Scientist: The surface this binder covers is an exposed strand edge, with aromatic side chains toward one end and, toward the other, an arginine-bearing loop and a nonpolar patch. It belongs to a YbgC/YbaW family acyl-CoA thioester hydrolase from Haloferula.

The target sequence is: MNTPAIEIQHLVEFHETDMAGIVHFSNFFRYMEKCEHALARQLDPTGTHFSPESESLWPRVHASCDFHSPARFGDILIIRQFVTRIGDRSITYRFEIQEKAHLCMVATGQLVLAHAKKVHGVLQPQPLPDAIRSLLEPLRIDH

The starting minibinder, 63 residues long, is: SEKERYVETVELDGKTFTATQEGEYDPDKNRLTFDMYLTDKDGNRIDPDDPIFDGFLKYLLLN

This is the structural model for those sequences.
């Protein structure tokens, strides 16, 4: 059993659903992003690396989501994030999204982030900052 | 599956690569994917950790 780096809950709002009350697929990427930001705040409370005000940027070079069962208006989703790879210049996260009342798996996802720094208005791709690598490494799951 | 792709040739460090940006829905897997990647002339994907990938990111982020 792998321990997630973070777990959050999200209440599905009406505007996230279609006419049948089923969550539109695009919103699962927003749920993953919400969880990603929550982890970032936990690891980087001063915002030196992950905040919009920081010199670092984290472009997504891959995003995917597998949809296993529908989520509906009013559902509470449990969103778990895992650190599965820490490369020289990239981070891979995996996500599990579960419906709380019945504990059914709704979706699973993956994000790959690259790193760049903004230096005098110019984006410069660079290796992961050492501080970020050190914070993420204890959270990485081995497989 | 349904796929939307933008493909172009880029020169990085004096070598030719194919740059691809794609979105795909795979109904068999029920999976939605968004991807940005490079392939070399032999069709191999360049790992995001490869320094050559930095040239690709710089190109995309500046345009």
């Amino acid at each position: 059993m792998n321990t997630p780096a973070i777990e959050i809950q999200h209440l599905v709002e009406f505007h996230e659903t279609d006419m049948a009350g089923i969550v539109h697929f695009s919103n699962f990427f927003r749920y993953m992003e919400k969880c990603e930001h929550a982890l970032a705040r936990q690891l980087d409370p001063t915002g030196t690396h992950f905040s919009p005000e920081s010199e670092s940027l984290w472009p997504r070079v891959h995003a995917s989501c597998d949809f296993h069962s529908p989520a509906r208006f009013g559902d509470i989703l449990i969103i778990r994030q895992f650190v599965t790879r820490i490369g020289d210049r990239s981070i891979t996260y995996r996500f599990e999204i579960q419906e709380k009342a019945h504990l059914c798996m709704v979706a699973t996802g993956q994000l790959v982030l690259a790193h760049a720094k903004k230096v005098h208005g110019v984006l410069q791709p660079q290796p992961l900052p050492d501080a970020i690598r050190s914070l993420l490494e204890p959270l990485r799951i081995d497989h | 599956s349904e796929k939307e792709r933008y493909v172009e040739t880029v020169e990085l460090d004096g070598k030719t690569f194919t740059a691809t940006q794609e979105g795909e829905y795979d109904p068999d897997k029920n999976r939605l994917t968004f991807d940005m990647y490079l392939t070399d002339k032999d069709g191999n994907r360049i790992d995001p950790d490869d320094p050559i990938f930095d040239g690709f990111l710089k190109y995309l982020l500046l345009n």

How do they fit together?

Colleague: The binder's third strand pairs with the target strand from Val61 to Phe67. The loop after it meets target Arg85 through Ser90, and the binder's helix lies against target Pro59, Leu123 and Pro125. All structures here are computed, and each replacement's effect is inferred from the predicted interface rather than measured.

Scientist: What happens with binder Asn30 to Asp and Phe34 to Tyr?

Colleague: The modelled interface deteriorates. Both third-strand positions keep their backbone pairing, but Asp30 lacks the asparagine's additional hydrogen bond to the backbone of target Phe67, and Tyr34 loses the packing against target Phe29. Either removing a hydrogen bond donor or adding a hydroxyl to a nonpolar contact could be responsible.

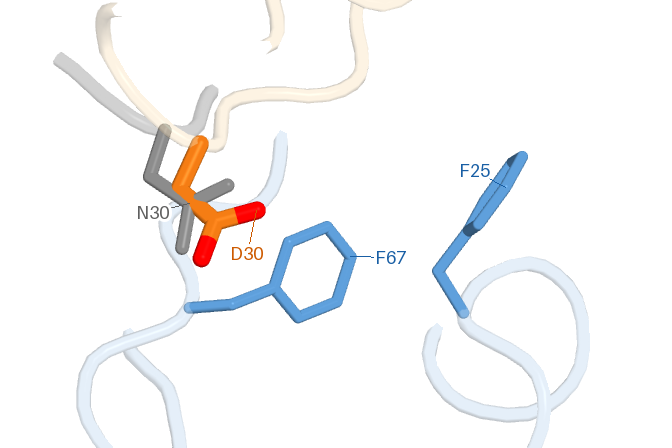
Binder Asn30 to Asp near target Phe25 and Phe67, with the old side chain gray, the new one orange and target residues blue. Dashes in these pictures mark polar contacts in a single prediction; the discussion ignores those that don't recur across predictions.

Scientist: And Asn30 to Trp with Asp49 to Gly?

Colleague: Computed binding goes down sharply, and the binder cannot be placed reliably. In the starting design, loop residue Asp49 forms a salt bridge with target Arg85 and hydrogen bonds to the backbone of target Asp88, Arg89 and Ser90. Glycine has no carboxylate for that network, though the bulky Trp30 may also contribute.

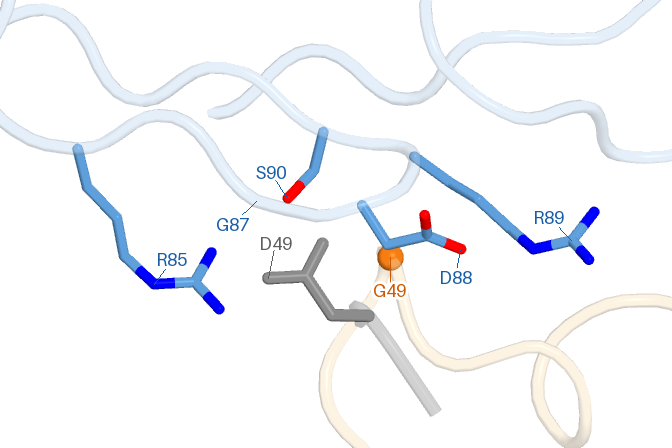
Binder Asp49 to Gly beside target Arg85 and Gly87 through Ser90.

Scientist: What about Asp47 to Ser, in the same loop?

Colleague: Predicted binding is essentially unchanged. The salt bridge from Asp47 to target Arg85 disappears, and serine makes no lasting contact in its place. That bridge seems dispensable, perhaps because binder Asp49 also pairs with the arginine.

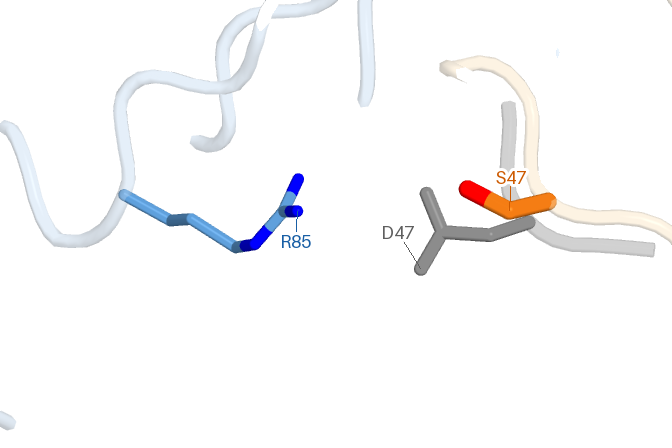
Binder Asp47 to Ser beside target Arg85.

Scientist: How does Leu32 to Phe with Asp49 to Arg fare?

Colleague: This variant is expected to be a much weaker binder, with no dependable bound arrangement. Leu32 originally rests against target Phe29 and Phe67, where a ring might crowd. Arg49 would bring positive charge toward target Arg85 and cannot accept hydrogen bonds as aspartate does. Neither effect is isolated, and the starting design remains the best design so far.

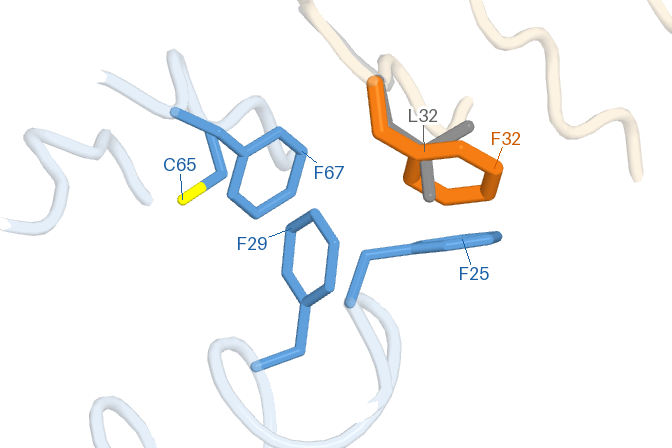
Binder Leu32 to Phe among target Phe25, Phe29, Cys65 and Phe67.

Scientist: What about Met36 to Asn with Leu61 to Met?

Colleague: The modelled interface improves. In the third strand, Asn36 retains the backbone pairing and packing with target Val61, and its amide adds a hydrogen bond to that residue's backbone. On the helix, flexible Met61 touches target Leu57 and Leu123, where leucine touched target Pro59 and Leu123. Either could help, and both replacements carry forward.

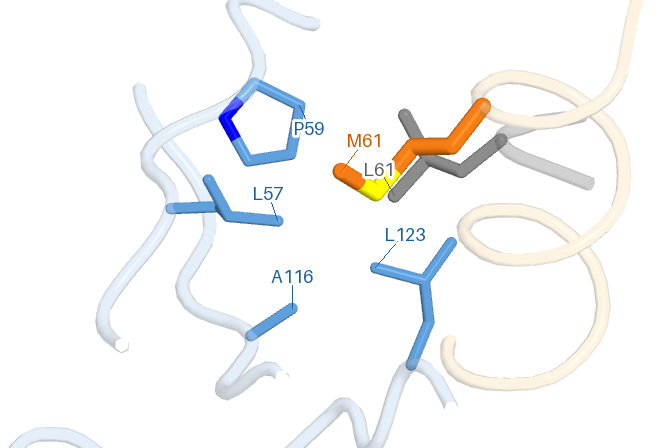
Binder Leu61 to Met among target Leu57, Pro59, Ala116 and Leu123.

Scientist: From there, what do binder Asn36 to Tyr and Leu57 to Asn do?

Colleague: They are predicted to destabilize the complex greatly. Tyr36 gives up the side-chain hydrogen bond to target Val61. The binder's helical Leu57 lies against target Pro59, Ala114 and Pro125, whereas Asn57 reaches only the last, and a polar amide probably suits that patch poorly. Binder Pro51 and Lys58 also lose contacts.

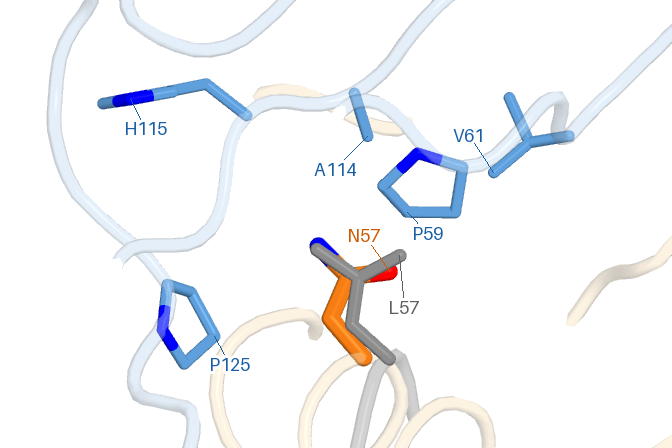
Binder Leu57 to Asn near target Pro59, Ala114 and Pro125.

Scientist: And Asn36 to Tyr paired with Asp54 to Met?

Colleague: That pair is computed to be strongly unfavorable. Tyr36 again lacks the extra hydrogen bond. On the helix, Met54 touches target Gln124 and Pro125 but cannot reproduce the aspartate's salt bridge to target Arg89. Two polar links vanish together, so their shares are unclear.

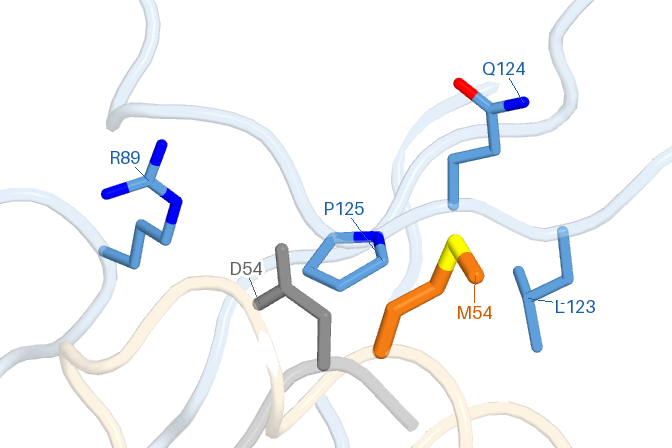
Binder Asp54 to Met near target Arg89, Gln124 and Pro125.

Scientist: What does Glu2 to Asp do?

Colleague: Computed binding stays about level. Neither acid makes steady contact with the target from this first-strand position, so shortening the side chain appears to matter little. Glu2 is retained.

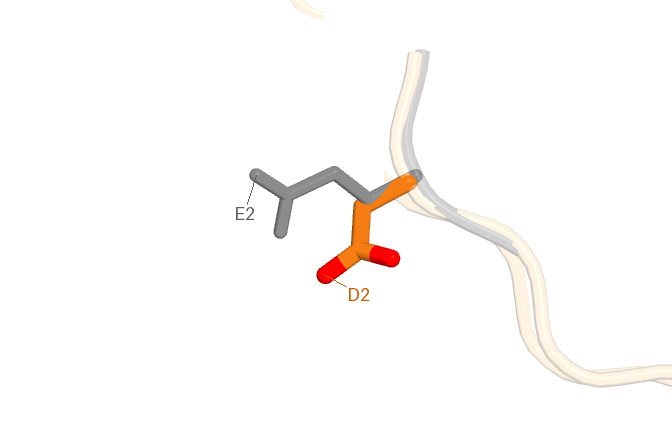
Binder Glu2 to Asp, with no target residue close enough to show.

Scientist: What about Leu32 to Phe with Asp54 to Gly?

Colleague: The modelled interface deteriorates badly. Phe32 keeps the leucine's contacts and adds target Phe25, but Gly54 loses the salt bridge to target Arg89 and only grazes target Pro125. Hydrogen bonds from binder Asp35 to target His62 and from the Asn36 side chain to target Val61 also disappear. Glycine may loosen the helix, and the added aromatic contact does not rescue the pair.

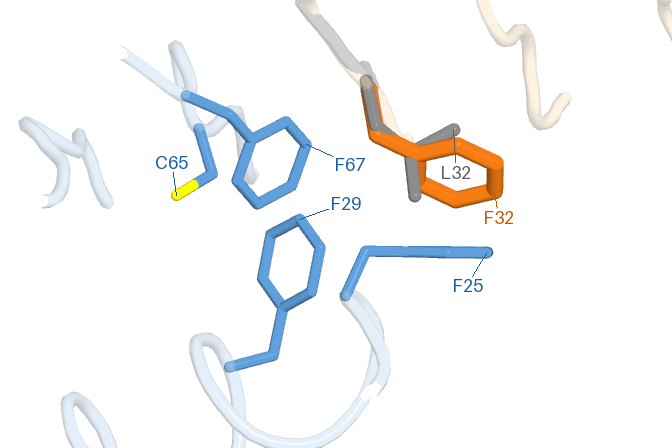
Binder Leu32 to Phe beside target Phe25, Phe29 and Phe67.

Scientist: How about Lys58 to Leu?

Colleague: It is predicted to stabilize the complex. From the helix, lysine touches only target Pro125, while leucine also reaches target Leu123, and binder Met61 gains contact with target Ala116. A fully nonpolar side chain probably matches this patch better than a charged one. Leu58 joins Asn36 and Met61 in the best design so far.

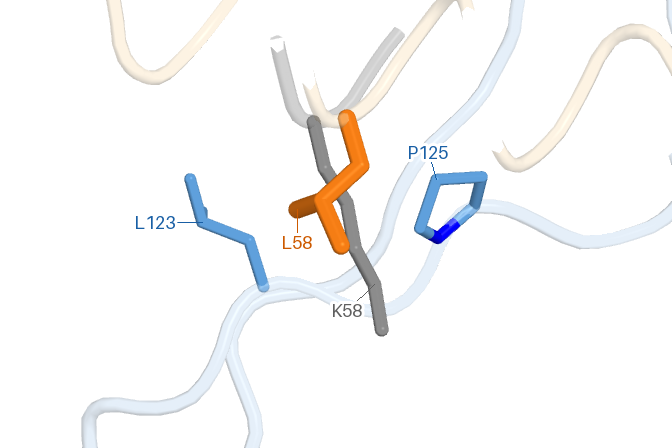
Binder Lys58 to Leu beside target Leu123 and Pro125.

Scientist: And Asp28 to Glu?

Colleague: The replacement is computed to be roughly neutral. This loop position keeps its charge and has no persistent partner on the target either way. It is not carried forward.

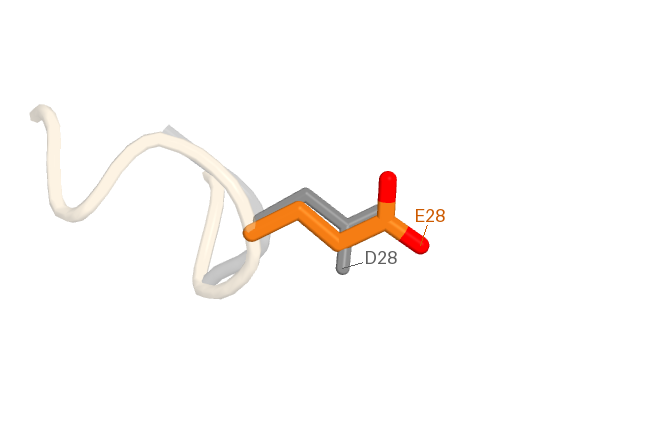
Binder Asp28 to Glu, with no target residue near enough to draw.

Scientist: What happens with Asn30 to His and Asp49 to Glu?

Colleague: Computed binding goes down. His30 keeps the backbone pairing with target Phe67 but loses the additional hydrogen bond. Glu49 still hydrogen bonds to the target loop, yet loses the bridge to target Arg85 and sits near the like charge of target Asp88. The longer acid may fit less well, although the histidine could share the blame.

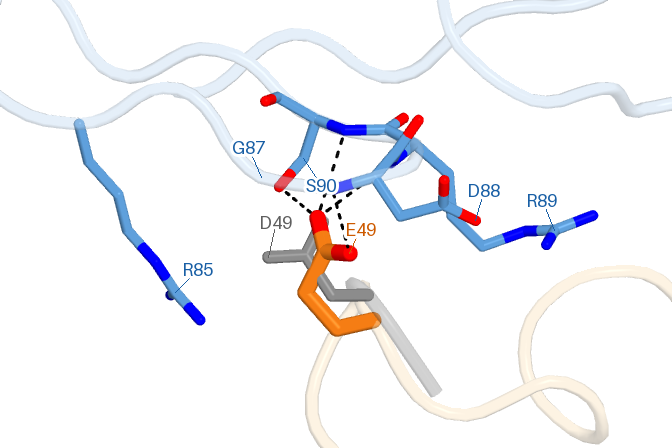
Binder Asp49 to Glu near target Arg85, Asp88, Arg89 and Ser90.

Scientist: What does Asn36 to Tyr do alone?

Colleague: The variant is expected to be a far weaker binder. Tyrosine preserves the backbone pairing and packing with target Val61 but not the side-chain hydrogen bond, and binder Pro51 loses touch with target Arg89. This replacement could therefore explain much of the decline in both earlier pairs containing it.

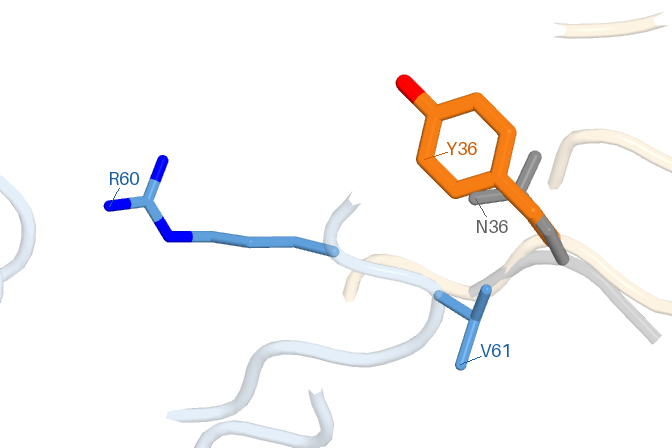
Binder Asn36 to Tyr beside target Arg60 and Val61.

Scientist: And Asp28 to Glu together with Tyr59 to Trp?

Colleague: The modelled interface is about as good as before. Neither the loop position nor the helix position engages the target consistently, so the larger ring apparently finds nothing to bury against it. Neither replacement is kept.

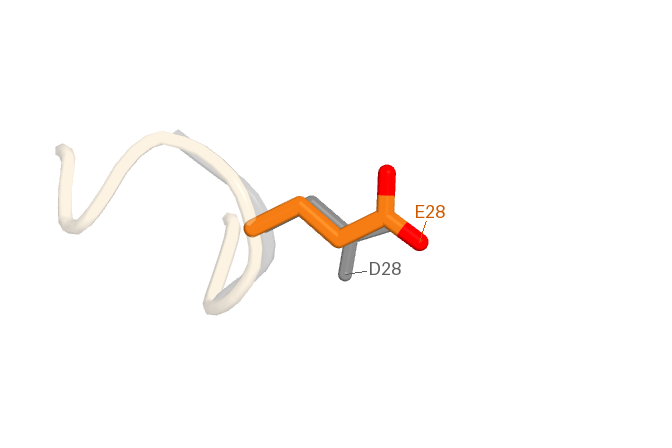
Binder Asp28 to Glu, with no target residue within drawing distance.

Scientist: What about Gly55 to Pro and Leu62 to Ala, both in the helix?

Colleague: Predicted binding hardly moves. Position 55 has no steady target contact before or after, and Ala62 loses only the leucine's glancing touch on target Leu123. Proline often disrupts helices, but no net cost appears here. The best design so far stands.

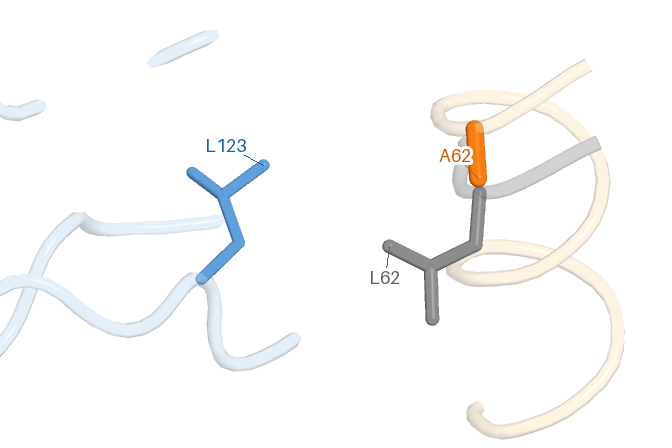
Binder Leu62 to Ala near target Leu123.

Scientist: How does Asp54 to Trp fare?

Colleague: It is predicted to destabilize the complex severely. Tryptophan lies against target Arg89 and Pro125 but offers no charge for the salt bridge. Binder Asp35 and Asn36 lose their side-chain hydrogen bonds to the target, and Pro51 loses its packing. All three replacements at position 54 remove that bridge, which suggests the acid matters, though bulk may add to the cost here.

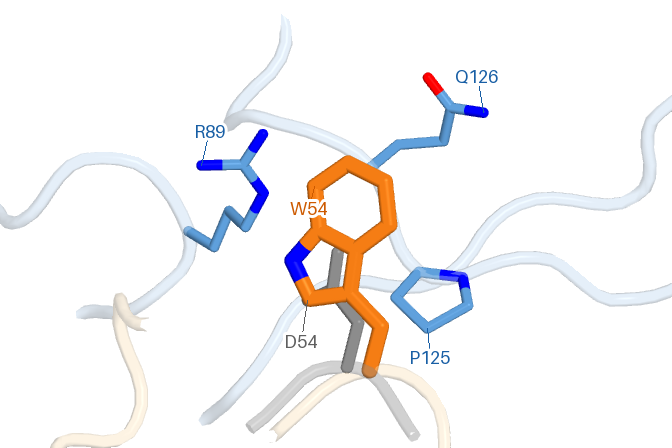
Binder Asp54 to Trp near target Arg89, Pro125 and Gln126.

Scientist: What about Asn36 to Met, restoring the starting residue?

Colleague: Computed binding goes down steeply. Methionine keeps the backbone pairing and packing with target Val61 but loses the amide's hydrogen bond, and binder Pro51 again leaves target Arg89. With Met61 and Leu58 still present, this isolates a benefit from Asn36, plausibly the bond that neither methionine nor tyrosine makes.

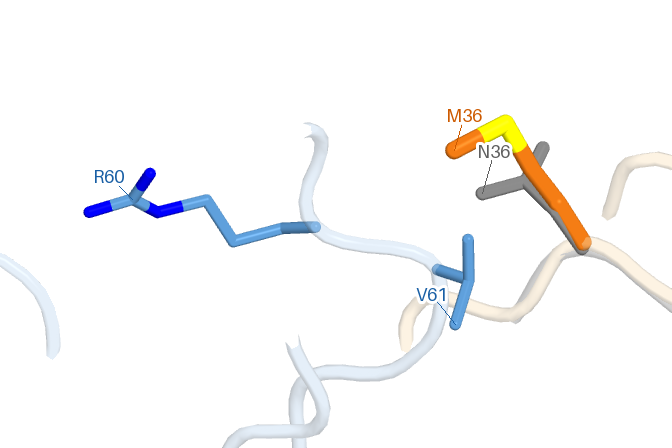
Binder Asn36 to Met beside target Arg60 and Val61.

Scientist: And binder Tyr25 to Phe?

Colleague: It is expected to bind about equally well. From the second strand, either ring rests against the target's own Phe25, so the hydroxyl appears unnecessary. Tyrosine stays.

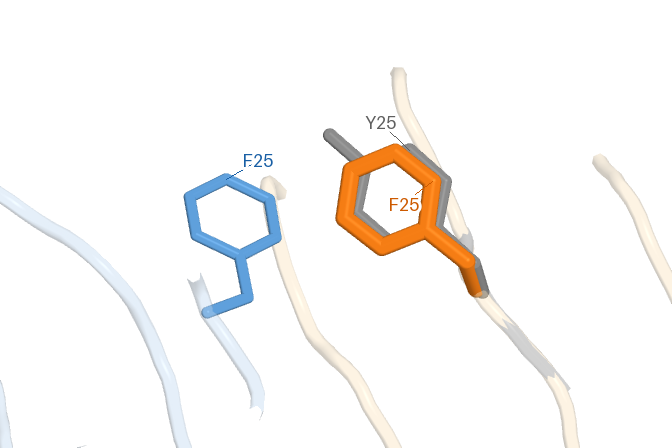
Binder Tyr25 to Phe beside target Phe25.

Scientist: What does Pro48 to Ser do?

Colleague: It is computed to be highly unfavorable, leaving the binder's placement uncertain. Pro48 only brushes target Val61, Arg89 and Ser90, so direct contacts do not explain the loss. Its rigid ring may shape the loop that presents binder Asp49.

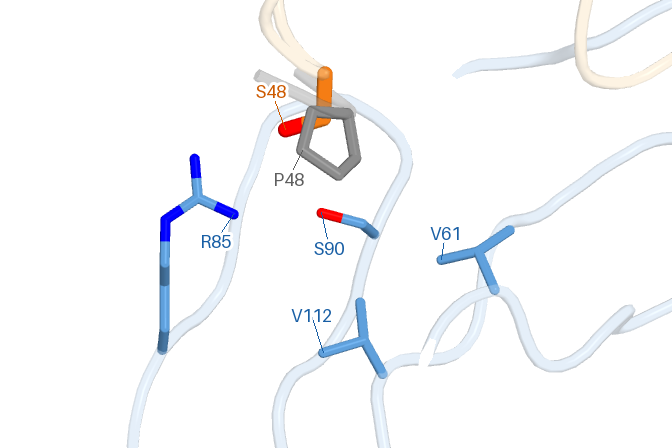
Binder Pro48 to Ser near target Val61, Arg85, Ser90 and Val112.

Scientist: Which design comes out best overall?

Colleague: The one carrying Met36 to Asn, Lys58 to Leu and Leu61 to Met. It is expected to be a much stronger binder than the start, and its interface is predicted with confidence.

Its sequence is: SEKERYVETVELDGKTFTATQEGEYDPDKNRLTFDNYLTDKDGNRIDPDDPIFDGFLLYLMLN

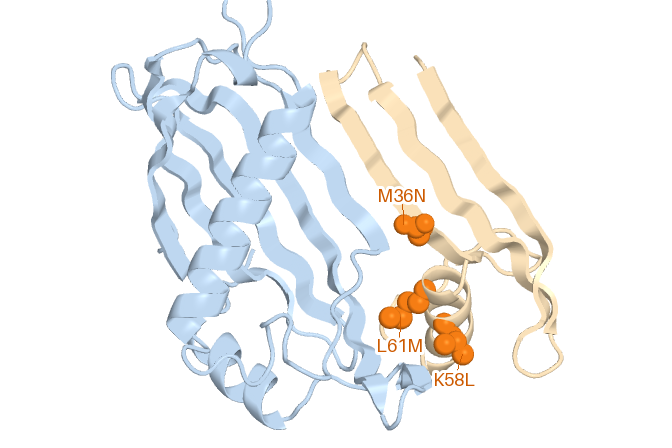
The final complex, with the target pale blue, the binder pale orange and side chains that differ from the start as orange spheres.

Scientist: So what does this target want from a binder?

Colleague: The predictions favor a strand paired along target Val61 to Phe67, with a short amide at binder position 36 adding a hydrogen bond to the target backbone. They also favor keeping binder Asn30 at the other end, and Leu32 and Phe34 against the target's aromatic rings, though those three change only in pairs.

Near the target's arginines, they favor binder Asp54 for its salt bridge, rigid Pro48 in the loop and, on paired evidence, the short acid Asp49. On the patch around target Leu123 and Pro125, they favor nonpolar helix residues, most clearly binder Leu58, alongside Leu57 and Met61.

The replacements at binder positions 2, 25, 28, 47, 55, 59 and 62 make little predicted difference. The ones to avoid remove the proline at position 48 or trade a well-placed polar side chain for bulk, even when the larger residue still touches the target.